Shaping a minibinder against a PsbP C-terminal domain-containing protein

Our target is a PsbP C-terminal domain-containing protein from unclassified Rickettsiales, or possibly one domain of it: MKIIILILTVLSVSYENISAKDYILEQQGKRILVKEHIYSKTDNLKVFKLEGTFKDNAGNFGETNSIVNVITINNVVEKLEASNELIYNENIRAYNTAKRANNELKQGVGQWHFTYASKSINAIINSDCLYSIRYYNDNFLTLAKCNIPEKAFEQIKSIIK

The starting design is a minibinder of 91 residues: MKLSEAEKARLRRQLRRFFANGRNRDILREIVEDFARDRGVSISDEIADQIVSKVSYMSYMFDDLDVDRDDVIDFLISKLAEYVAAVKEAQ

Predicted complex (target, then binder):
């Protein structure tokens, strides 16, 4: 009984969000190498910043800031993790973490998980997104699609109002 | 859960077939069941259906994200492995 319930809970998409809303973001900006430790011809650690703007499907236009850790072993990205900041205005921010499944530096797909947010939009916390990212030189383009509670979408839509 | 290069290659071929056949849920179900069986993991019809539903849903979410199909496939492989590992841990 408990084992079956635990498996279903772990594997289930949250059902309390039956009226979930698609929250869509596009981000653009610059990737900046902050630090690099070259261990060998095939192994390194790189820390990047991504700085830019975002727009969403709720009418917001704001700033994005990310810290990205990339560990490469044998010329393959072994780990890529990021902490992303969305600044809607001087008083309203949201944070998510990102992990990528594929190991290419020039493009990829991954998942965001919202971890923190200002109280006025805090219903977005624990929501997940799928995203893609592409680079042209030091410019990035990210597209993200999230299923968030309708309450969270209404909170975010109310930022402008 | 770690996957060998051979396992990844086989799953890539299987998921390419899934996409090539209109994301047919029966093909995806076979992929899920075969992978779990190869790992010695017993899954019920209910759990298999949940895994199929989650993987299928994610495959459609990427349609709007302007991504290379191979990148999506590698992501779905990692999620399939994660879900089957979670089932194994609960046994």
């Amino acid at each position: 009984m408990k084992i079956i319930i635990l498996i279903l809970t772990v594997l289930s998409v949250s059902y309390e969000n039956i009226s979930a809303k698609d929250y869509i973001l596009e981000q653009q900006g610059k990737r900046i190498l902050v630090k690099e430790h070259i261990y060998s011809k095939t192994d390194n650690l790189k820390v990047f910043k991504l700085e830019g703007t975002f727009k969403d499907n709720a009418g917001n236009f704001g700033e994005t800031n990310s810290i990205v850790n990339v560990i490469t072993i044998n010329n393959v990205v072994e780990k890529l993790e990021a902490s992303n900041e969305l600044i809607y205005n001087e008083n309203i921010r949201a944070y998510n973490t990102a992990k990528r499944a594929n190991n290419e530096l020039k493009q990829g797909v991954g998942q965001w998980h919202f971890t923190y947010a200002s109280k006025s939009i805090n219903a977005i916390i624990n929501s997940d997104c799928l995203y893609s990212i592409r680079y042209y030189n030091d410019n990035f383009l990210t597209l993200a699609k999230c299923n968030i509670p309708e309450k969270a979408f209404e909170q975010i839509k109310s930022i402008i109002k | 859960m770690k996957l060998s290069e051979a396992e990844k290659a086989r799953l890539r071929r299987q998921l390419r077939r899934f996409f090539a056949n209109g994301r047919n849920r029966d093909i995806l179900r076979e992929i899920v069941e075969d992978f779990a069986r190869d790992r010695g993991v017993s899954i019920s019809d209910e759990i298999a259906d949940q895994i199929v539903s989650k993987v299928s849903y994610m495959s459609y979410m990427f349609d709007d994200l302007d991504v290379d199909r191979d990148d999506v496939i590698d992501f779905l492989i990692s999620k399939l492995a994660e879900y089957v590992a979670a089932v194994k841990e609960a046994q």

The site on the target has two parts: a greasy helix running from Ile3 to Leu11, and a set of strands carrying Val109, Leu130 and Lys145. The binder meets them with its third and fourth helices and the loop between. Every structure and outcome here is computed, and none has been checked by experiment. Swapped residues always belong to the binder, and their partners to the target.

We begin with Ile47Leu + Asp71Lys + Phe75Met. Ile47 rests on the target's Ile7, Asp71 hydrogen-bonds to Asn102 and Gln107, and Phe75 covers Ala101, Val109 to Gln111, and Leu130. This variant ranks lower than the start. Leucine only grazes the target helix, lysine loses the hydrogen bonds, and methionine no longer reaches Ala101 or Leu130. Any of these losses could be responsible.

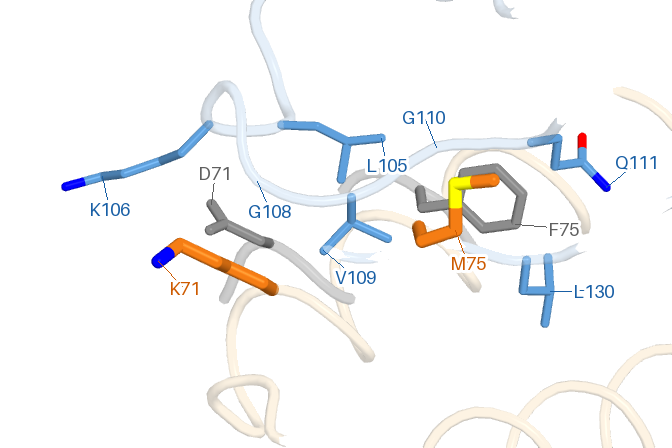
Phe75Met and Asp71Lys near the target's Val109, Gln111 and Leu130, with old side chains gray, new ones orange and target residues blue. The close-ups each come from a single predicted structure, whose polar contacts are dashed; the description keeps to bonds found in a majority of the models.

Next is Gln50Ala + Asp68Glu + Asp74Glu. The old residues just brush the target, at Leu8 and Leu11, Gln107, and Asn102 respectively. The ranking is essentially unchanged, so we keep the start. The replacements are equally peripheral, which probably explains why little happens, although the binder's Asp71 slips off Val109.

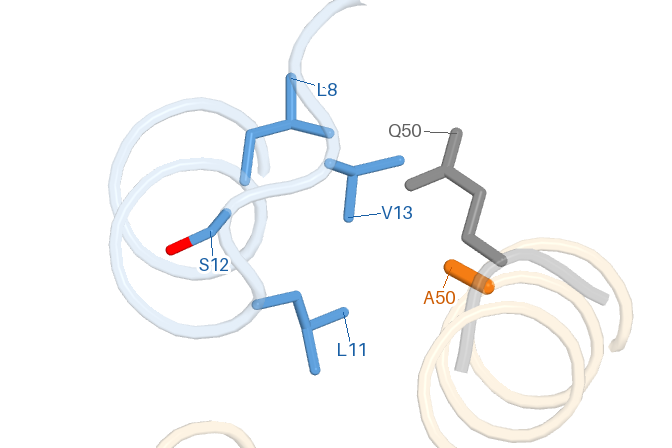
Gln50Ala beside the target's Leu8 and Leu11.

Now consider Met58Trp + Leu65Val + Ser78Val. Met58 lies against the target's Leu130, and Ser78 skims Ala101. Leu65 nestles among Leu130, Tyr131, Leu143 and Ala144, with its backbone hydrogen-bonded to Ser132. The result ranks far lower, with no reliable binding arrangement. Tryptophan may crowd the strands, or valine may underfill the space at 65.

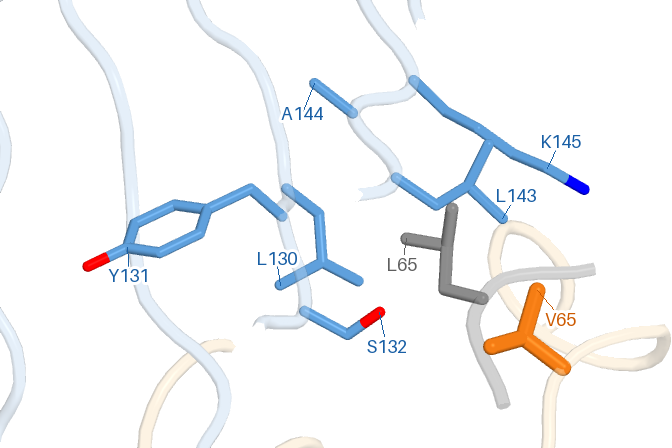
Leu65Val among the target's Leu130, Tyr131, Ser132 and Leu143.

In Tyr57Glu + Asp71Glu + Phe75Gln, we change the tyrosine that hydrogen-bonds to the target's Asn147, the aspartate bonded to Asn102 and Gln107, and the ring over Val109. These swaps are expected to reduce affinity sharply. The binder's placement becomes uncertain, plausibly because polar glutamine is a poor cover for a hydrophobic patch.

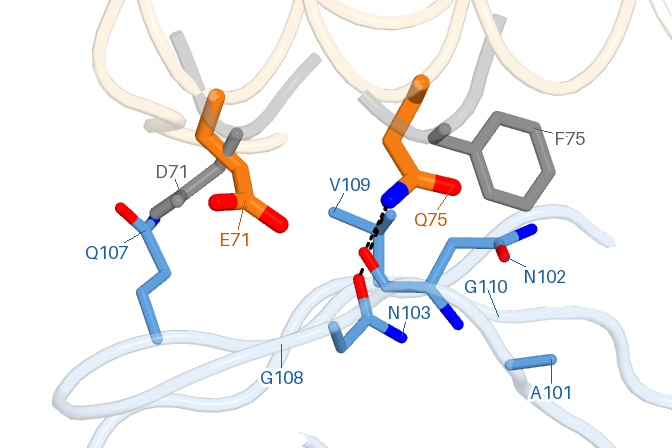
Phe75Gln and Asp71Glu near the target's Asn102, Gln107 and Val109.

Phe62Tyr + Leu65Tyr + Asp74Glu alters the ring touching the target's Val109 and Leu130, the leucine beside Leu143, and the light contact with Asn102. It ranks far lower, and no dependable complex emerges. Asp74Glu was tolerated earlier, so suspicion falls on the tyrosines, whose hydroxyls may be buried without partners.

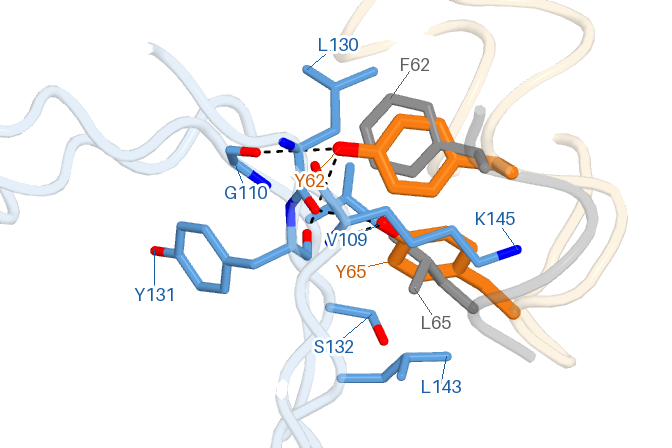
Leu65Tyr and Phe62Tyr with the target's Val109, Leu130 and Leu143.

Take Asp66Gly + Val72Phe + Ala90Asp. Asp66 forms a salt bridge with the target's Arg134, Val72 has no lasting partner, and Ala90 sits on Ile7. This one ranks lower. The binder shifts, the salt bridge goes, and Asp90 meets Ile3. Phe72 reaches Val109 and Leu130 while the binder's Phe62 loses both, suggesting that the new ring displaces the old. A charge against the greasy helix may also hurt.

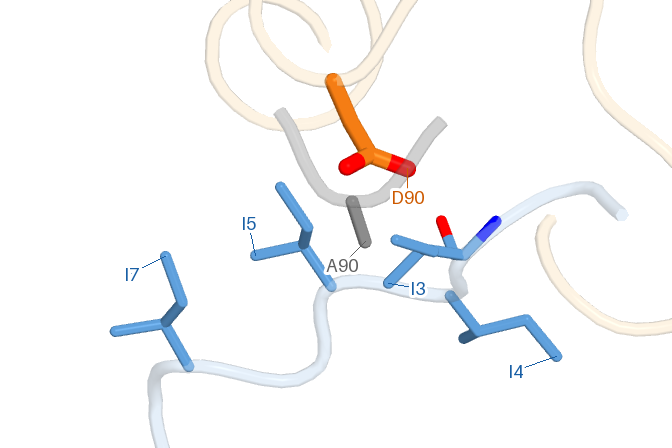
Ala90Asp beside the target's Ile3 and Ile7.

We turn to Lys2His + Met61Thr + Ala86Ile. Lys2 makes no steady contact, Met61 lies on the target's Leu130 and Lys145, and Ala86 touches Val10. The variant ranks higher and becomes the best design so far, with all three swaps carried forward. Each position keeps the partners it had, and the binder's Ile47 gains Leu8. Isoleucine may cover Val10 more fully than alanine, though no swap is tested alone.

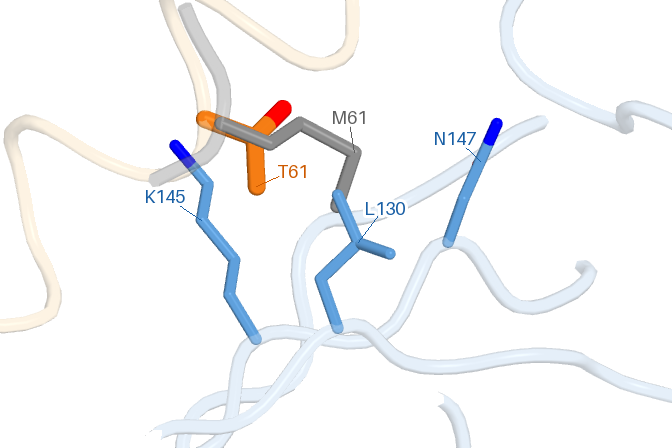
Met61Thr beside the target's Leu130, Lys145 and Asn147.

On that background comes Leu65Phe + Phe75Met + Lys79Gln. Leu65 and Phe75 both touch the target's Leu130, and Lys79 hydrogen-bonds to Gln111. Predicted affinity falls steeply. Glutamine keeps the hydrogen bond, but Met75 again misses Leu130. Phe65 trades Ala144 for Lys145 and loses the backbone bond to Ser132, so its ring may be too bulky to seat as leucine does.

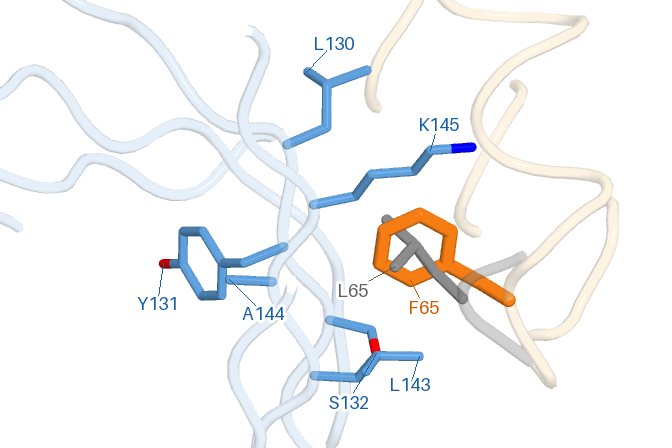
Leu65Phe with the target's Leu130, Ser132, Leu143 and Lys145.

What about Val67Gly + Asp74Glu + Ala90Leu? Val67 contacts the target's Val109 and Ser132, Asp74 now has no stable partner, and Ala90 touches Ile7. The set is expected to enhance affinity, and we carry it forward. Leu90 spans Leu6 and Ile7, a plausible gain on a hydrophobic helix. Gly67 largely lets go, but the binder's Val72 moves onto Val109, and Glu74 grazes Asn103. The improvement comes even though Asp66 loses its salt bridge to Arg134.

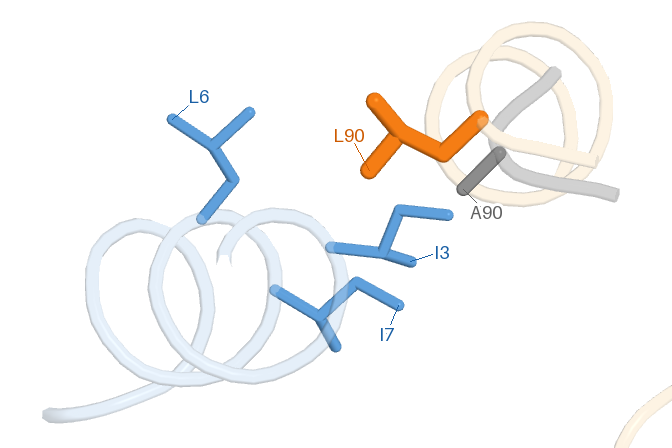
Ala90Leu beside the target's Ile3, Leu6 and Ile7.

Then we have Asp68Gly + Glu74Lys + Tyr83His. Asp68 now leans on the target's Gln107, Glu74 lies at the edge of Asn103, and Tyr83 covers Leu11. Against the best design so far, this ranks far lower, and the model cannot place it with confidence. Histidine may shield Leu11 poorly, and a second glycine in a row may loosen the binder's loop.

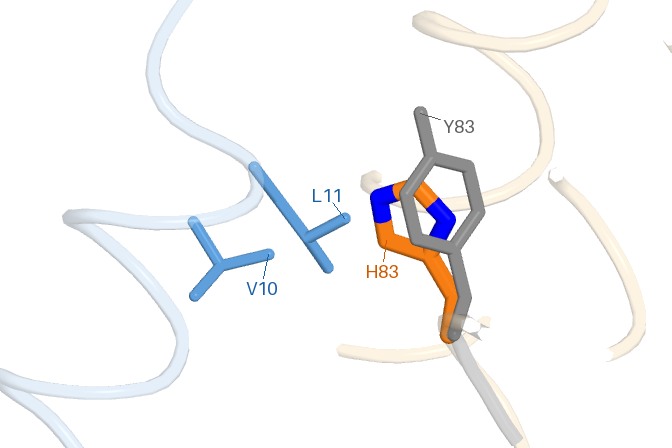
Tyr83His near the target's Val10 and Leu11.

Gln50Arg + Leu65Val + Lys79Ala changes the glutamine skirting the target's Leu8 and Leu11, the leucine in the strand pocket, and the lysine bonded to Gln111. A large reduction in affinity is predicted. Arg50 gains Leu11 and a hydrogen bond to Ser14, but Ala79 loses its partner, and Val65 retains only Ser132 and Leu143. Valine appears too short for the pocket. The binder's Ile47 and Ile86 also lose contacts on the target helix.

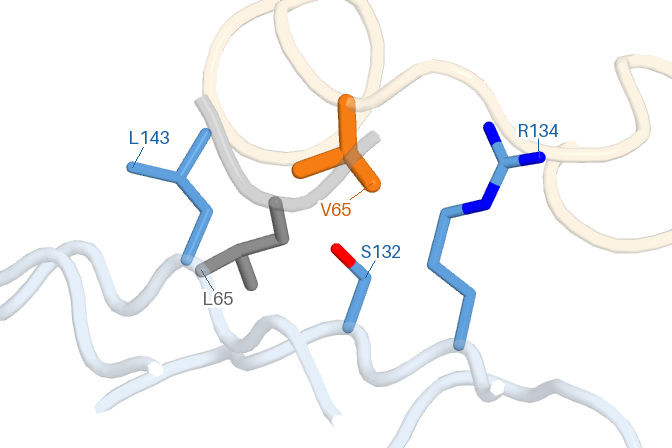
Leu65Val with the target's Ser132, Arg134 and Leu143.

With Lys8Arg + Phe62Ile + Asp68His, we swap a lysine without steady target contact, the ring joining the target's Val109 and Leu130, and the aspartate on Gln107. The ranking drops a long way, and no convincing pose is found. Isoleucine is hydrophobic but may lack phenylalanine's reach; the histidine could matter too.

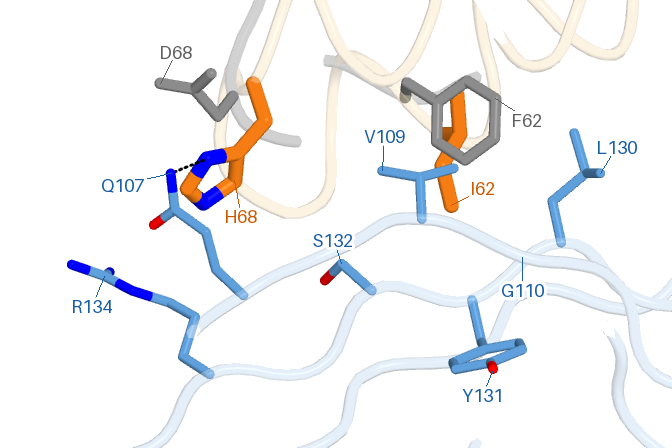
Phe62Ile and Asp68His near the target's Gln107, Val109 and Leu130.

Our next variant is Asp71Gly + Glu74Lys + Ile86Asp. Asp71 hydrogen-bonds to the target's Gln107 and lies along Gly108 and Val109, Glu74 brushes Asn103, and Ile86 covers Val10. It ranks far lower, leaving the binding geometry unresolved. Glycine cannot supply the side-chain bond and tends to weaken helices, while aspartate is an unlikely match for Val10.

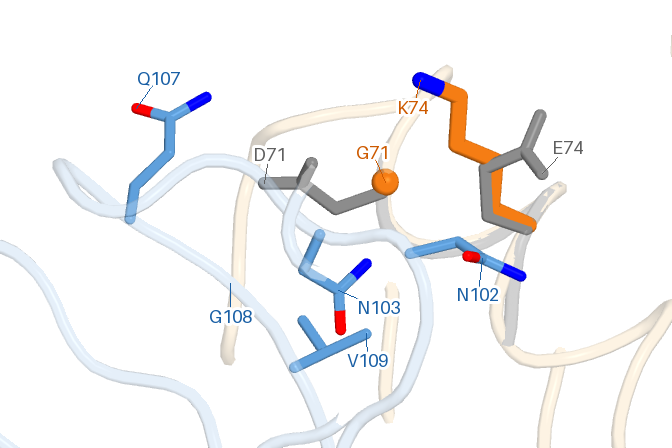
Asp71Gly and Glu74Lys near the target's Asn103, Gln107 and Val109.

Now look at Gln50Val + Asp64Glu + Asp66Gly. Gln50 is marginal at the target's Leu8 and Leu11, Asp64 pairs with Lys145, and Asp66 only skims Leu143. This combination ranks higher and is kept as the best design so far. Val50 settles on Leu8, Glu64 preserves the salt bridge, and the backbone of Gly66 hydrogen-bonds to Arg134. The binder's Tyr57 bonds to Asn147, and its Val87 gains Ile7. Asp66Gly appeared in a lower-ranking variant earlier, so its companions or its background evidently matter.

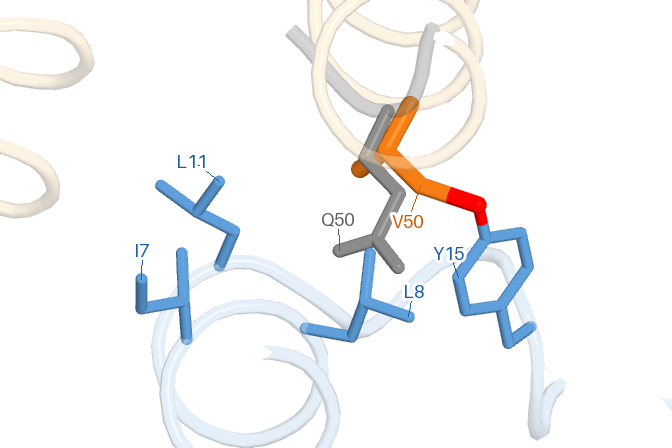
Gln50Val beside the target's Ile7, Leu8 and Leu11.

From there we try Glu46Lys + Asp68Asn + Phe75Asp. Glu46 rests on the target's Ile4, Asp68 on Gln107, and Phe75 on Val109 to Gln111 and Leu130. Affinity is expected to fall greatly. There is no trustworthy pose to inspect, but burying a small charged group where a broad ring sat is a likely cause.

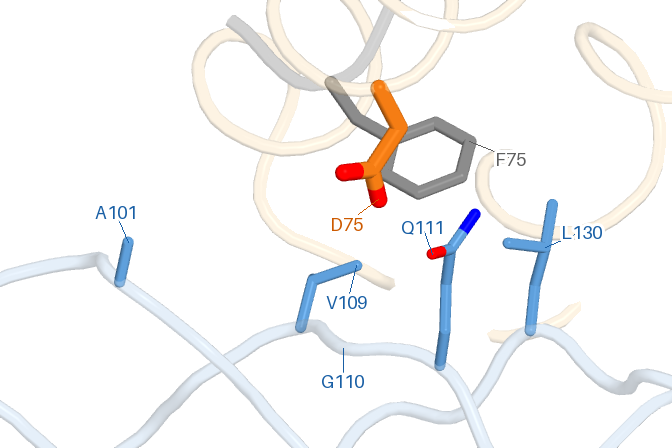
Phe75Asp with the target's Val109, Gln111 and Leu130.

Glu64His + Asp71Glu + Gln91Met replaces the salt-bridge partner of the target's Lys145, the aspartate bonded to Gln107, and a terminal residue grazing Ile3 and Ile7. This ranks far lower. His64 has no steady contact, and Glu71 bonds to Asn102 while leaving Gln107 and Val109. Met91 adds little. The lost charge pair and the longer reach at 71 could both contribute.

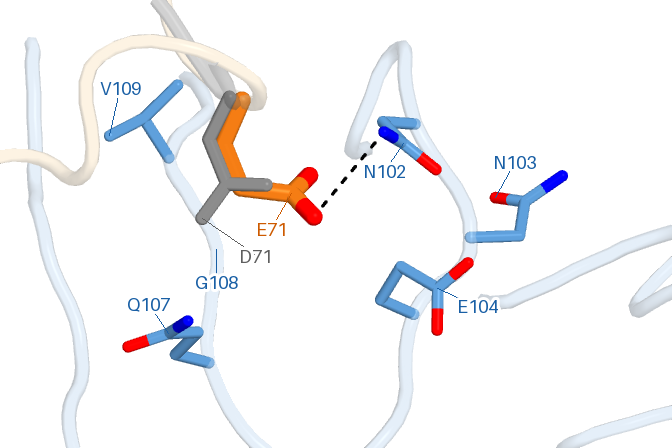
Asp71Glu near the target's Asn102, Gln107 and Val109.

Consider also Glu46Pro + Leu65Phe + Glu74Leu. Glu46 touches the target's Ile4, Leu65 fills its pocket while bonding to Ser132, and Glu74 just reaches Ala101. The prediction is a large loss of affinity. Proline leaves Ile4 and may disturb the binder's helix, while Leu74 stays peripheral. Phe65 touches the whole pocket yet again lacks the backbone bond, suggesting that exact fit matters more than bulk.

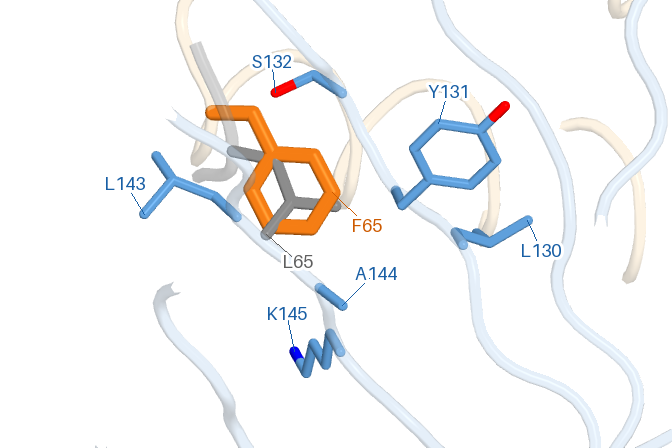
Leu65Phe among the target's Leu130, Ser132, Ala144 and Lys145.

The best design overall therefore carries Lys2His + Gln50Val + Met61Thr + Asp64Glu + Asp66Gly + Val67Gly + Asp74Glu + Ala86Ile + Ala90Leu. It ranks far higher than the start, with a confidently predicted interface: MHLSEAEKARLRRQLRRFFANGRNRDILREIVEDFARDRGVSISDEIADVIVSKVSYMSYTFDELGGDRDDVIEFLISKLAEYVAIVKELQ

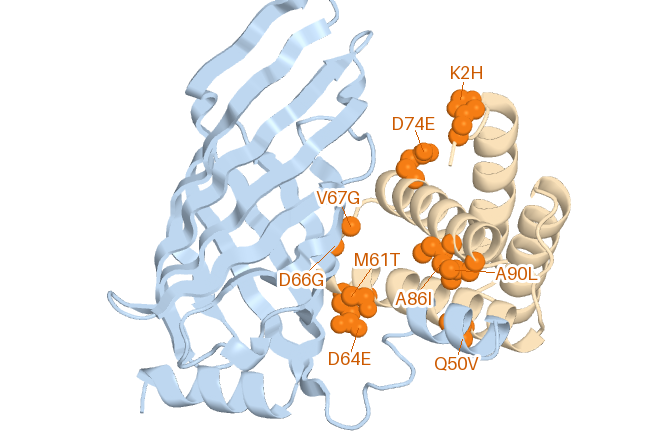
The final complex, with the target pale blue, the binder pale orange, and side chains that differ from the start as orange spheres.

So what does this target want? Since swaps always came in groups, we are reading patterns. On the strands, the predictions favor a hydrophobic core of the binder's Phe62, Leu65 and Phe75, with Met58 and Thr61 alongside, covering the target's Val109, Leu130 and Leu143. Every variant that changed one of those three core residues ranked lower, whether the replacement was polar or another hydrophobe.

Around that core, the predictions favor well-placed polar groups on the binder: an acid at 64 for the target's Lys145, the short Asp71 for Gln107, Lys79 for Gln111 and Tyr57 for Asn147. Backbone bonds from positions 65 and 66 reach the target's Ser132 and Arg134, and the salt bridge to Arg134 appears dispensable.

Along the target's helix, they favor hydrophobic coverage from the binder's Ile47, Val50, Tyr83, Ile86, Val87 and Leu90, and each improving variant added an aliphatic side chain on this face. They argue against aspartate at binder positions 75, 86 or 90, an extra ring at 72, and anything shorter or bulkier than leucine at 65.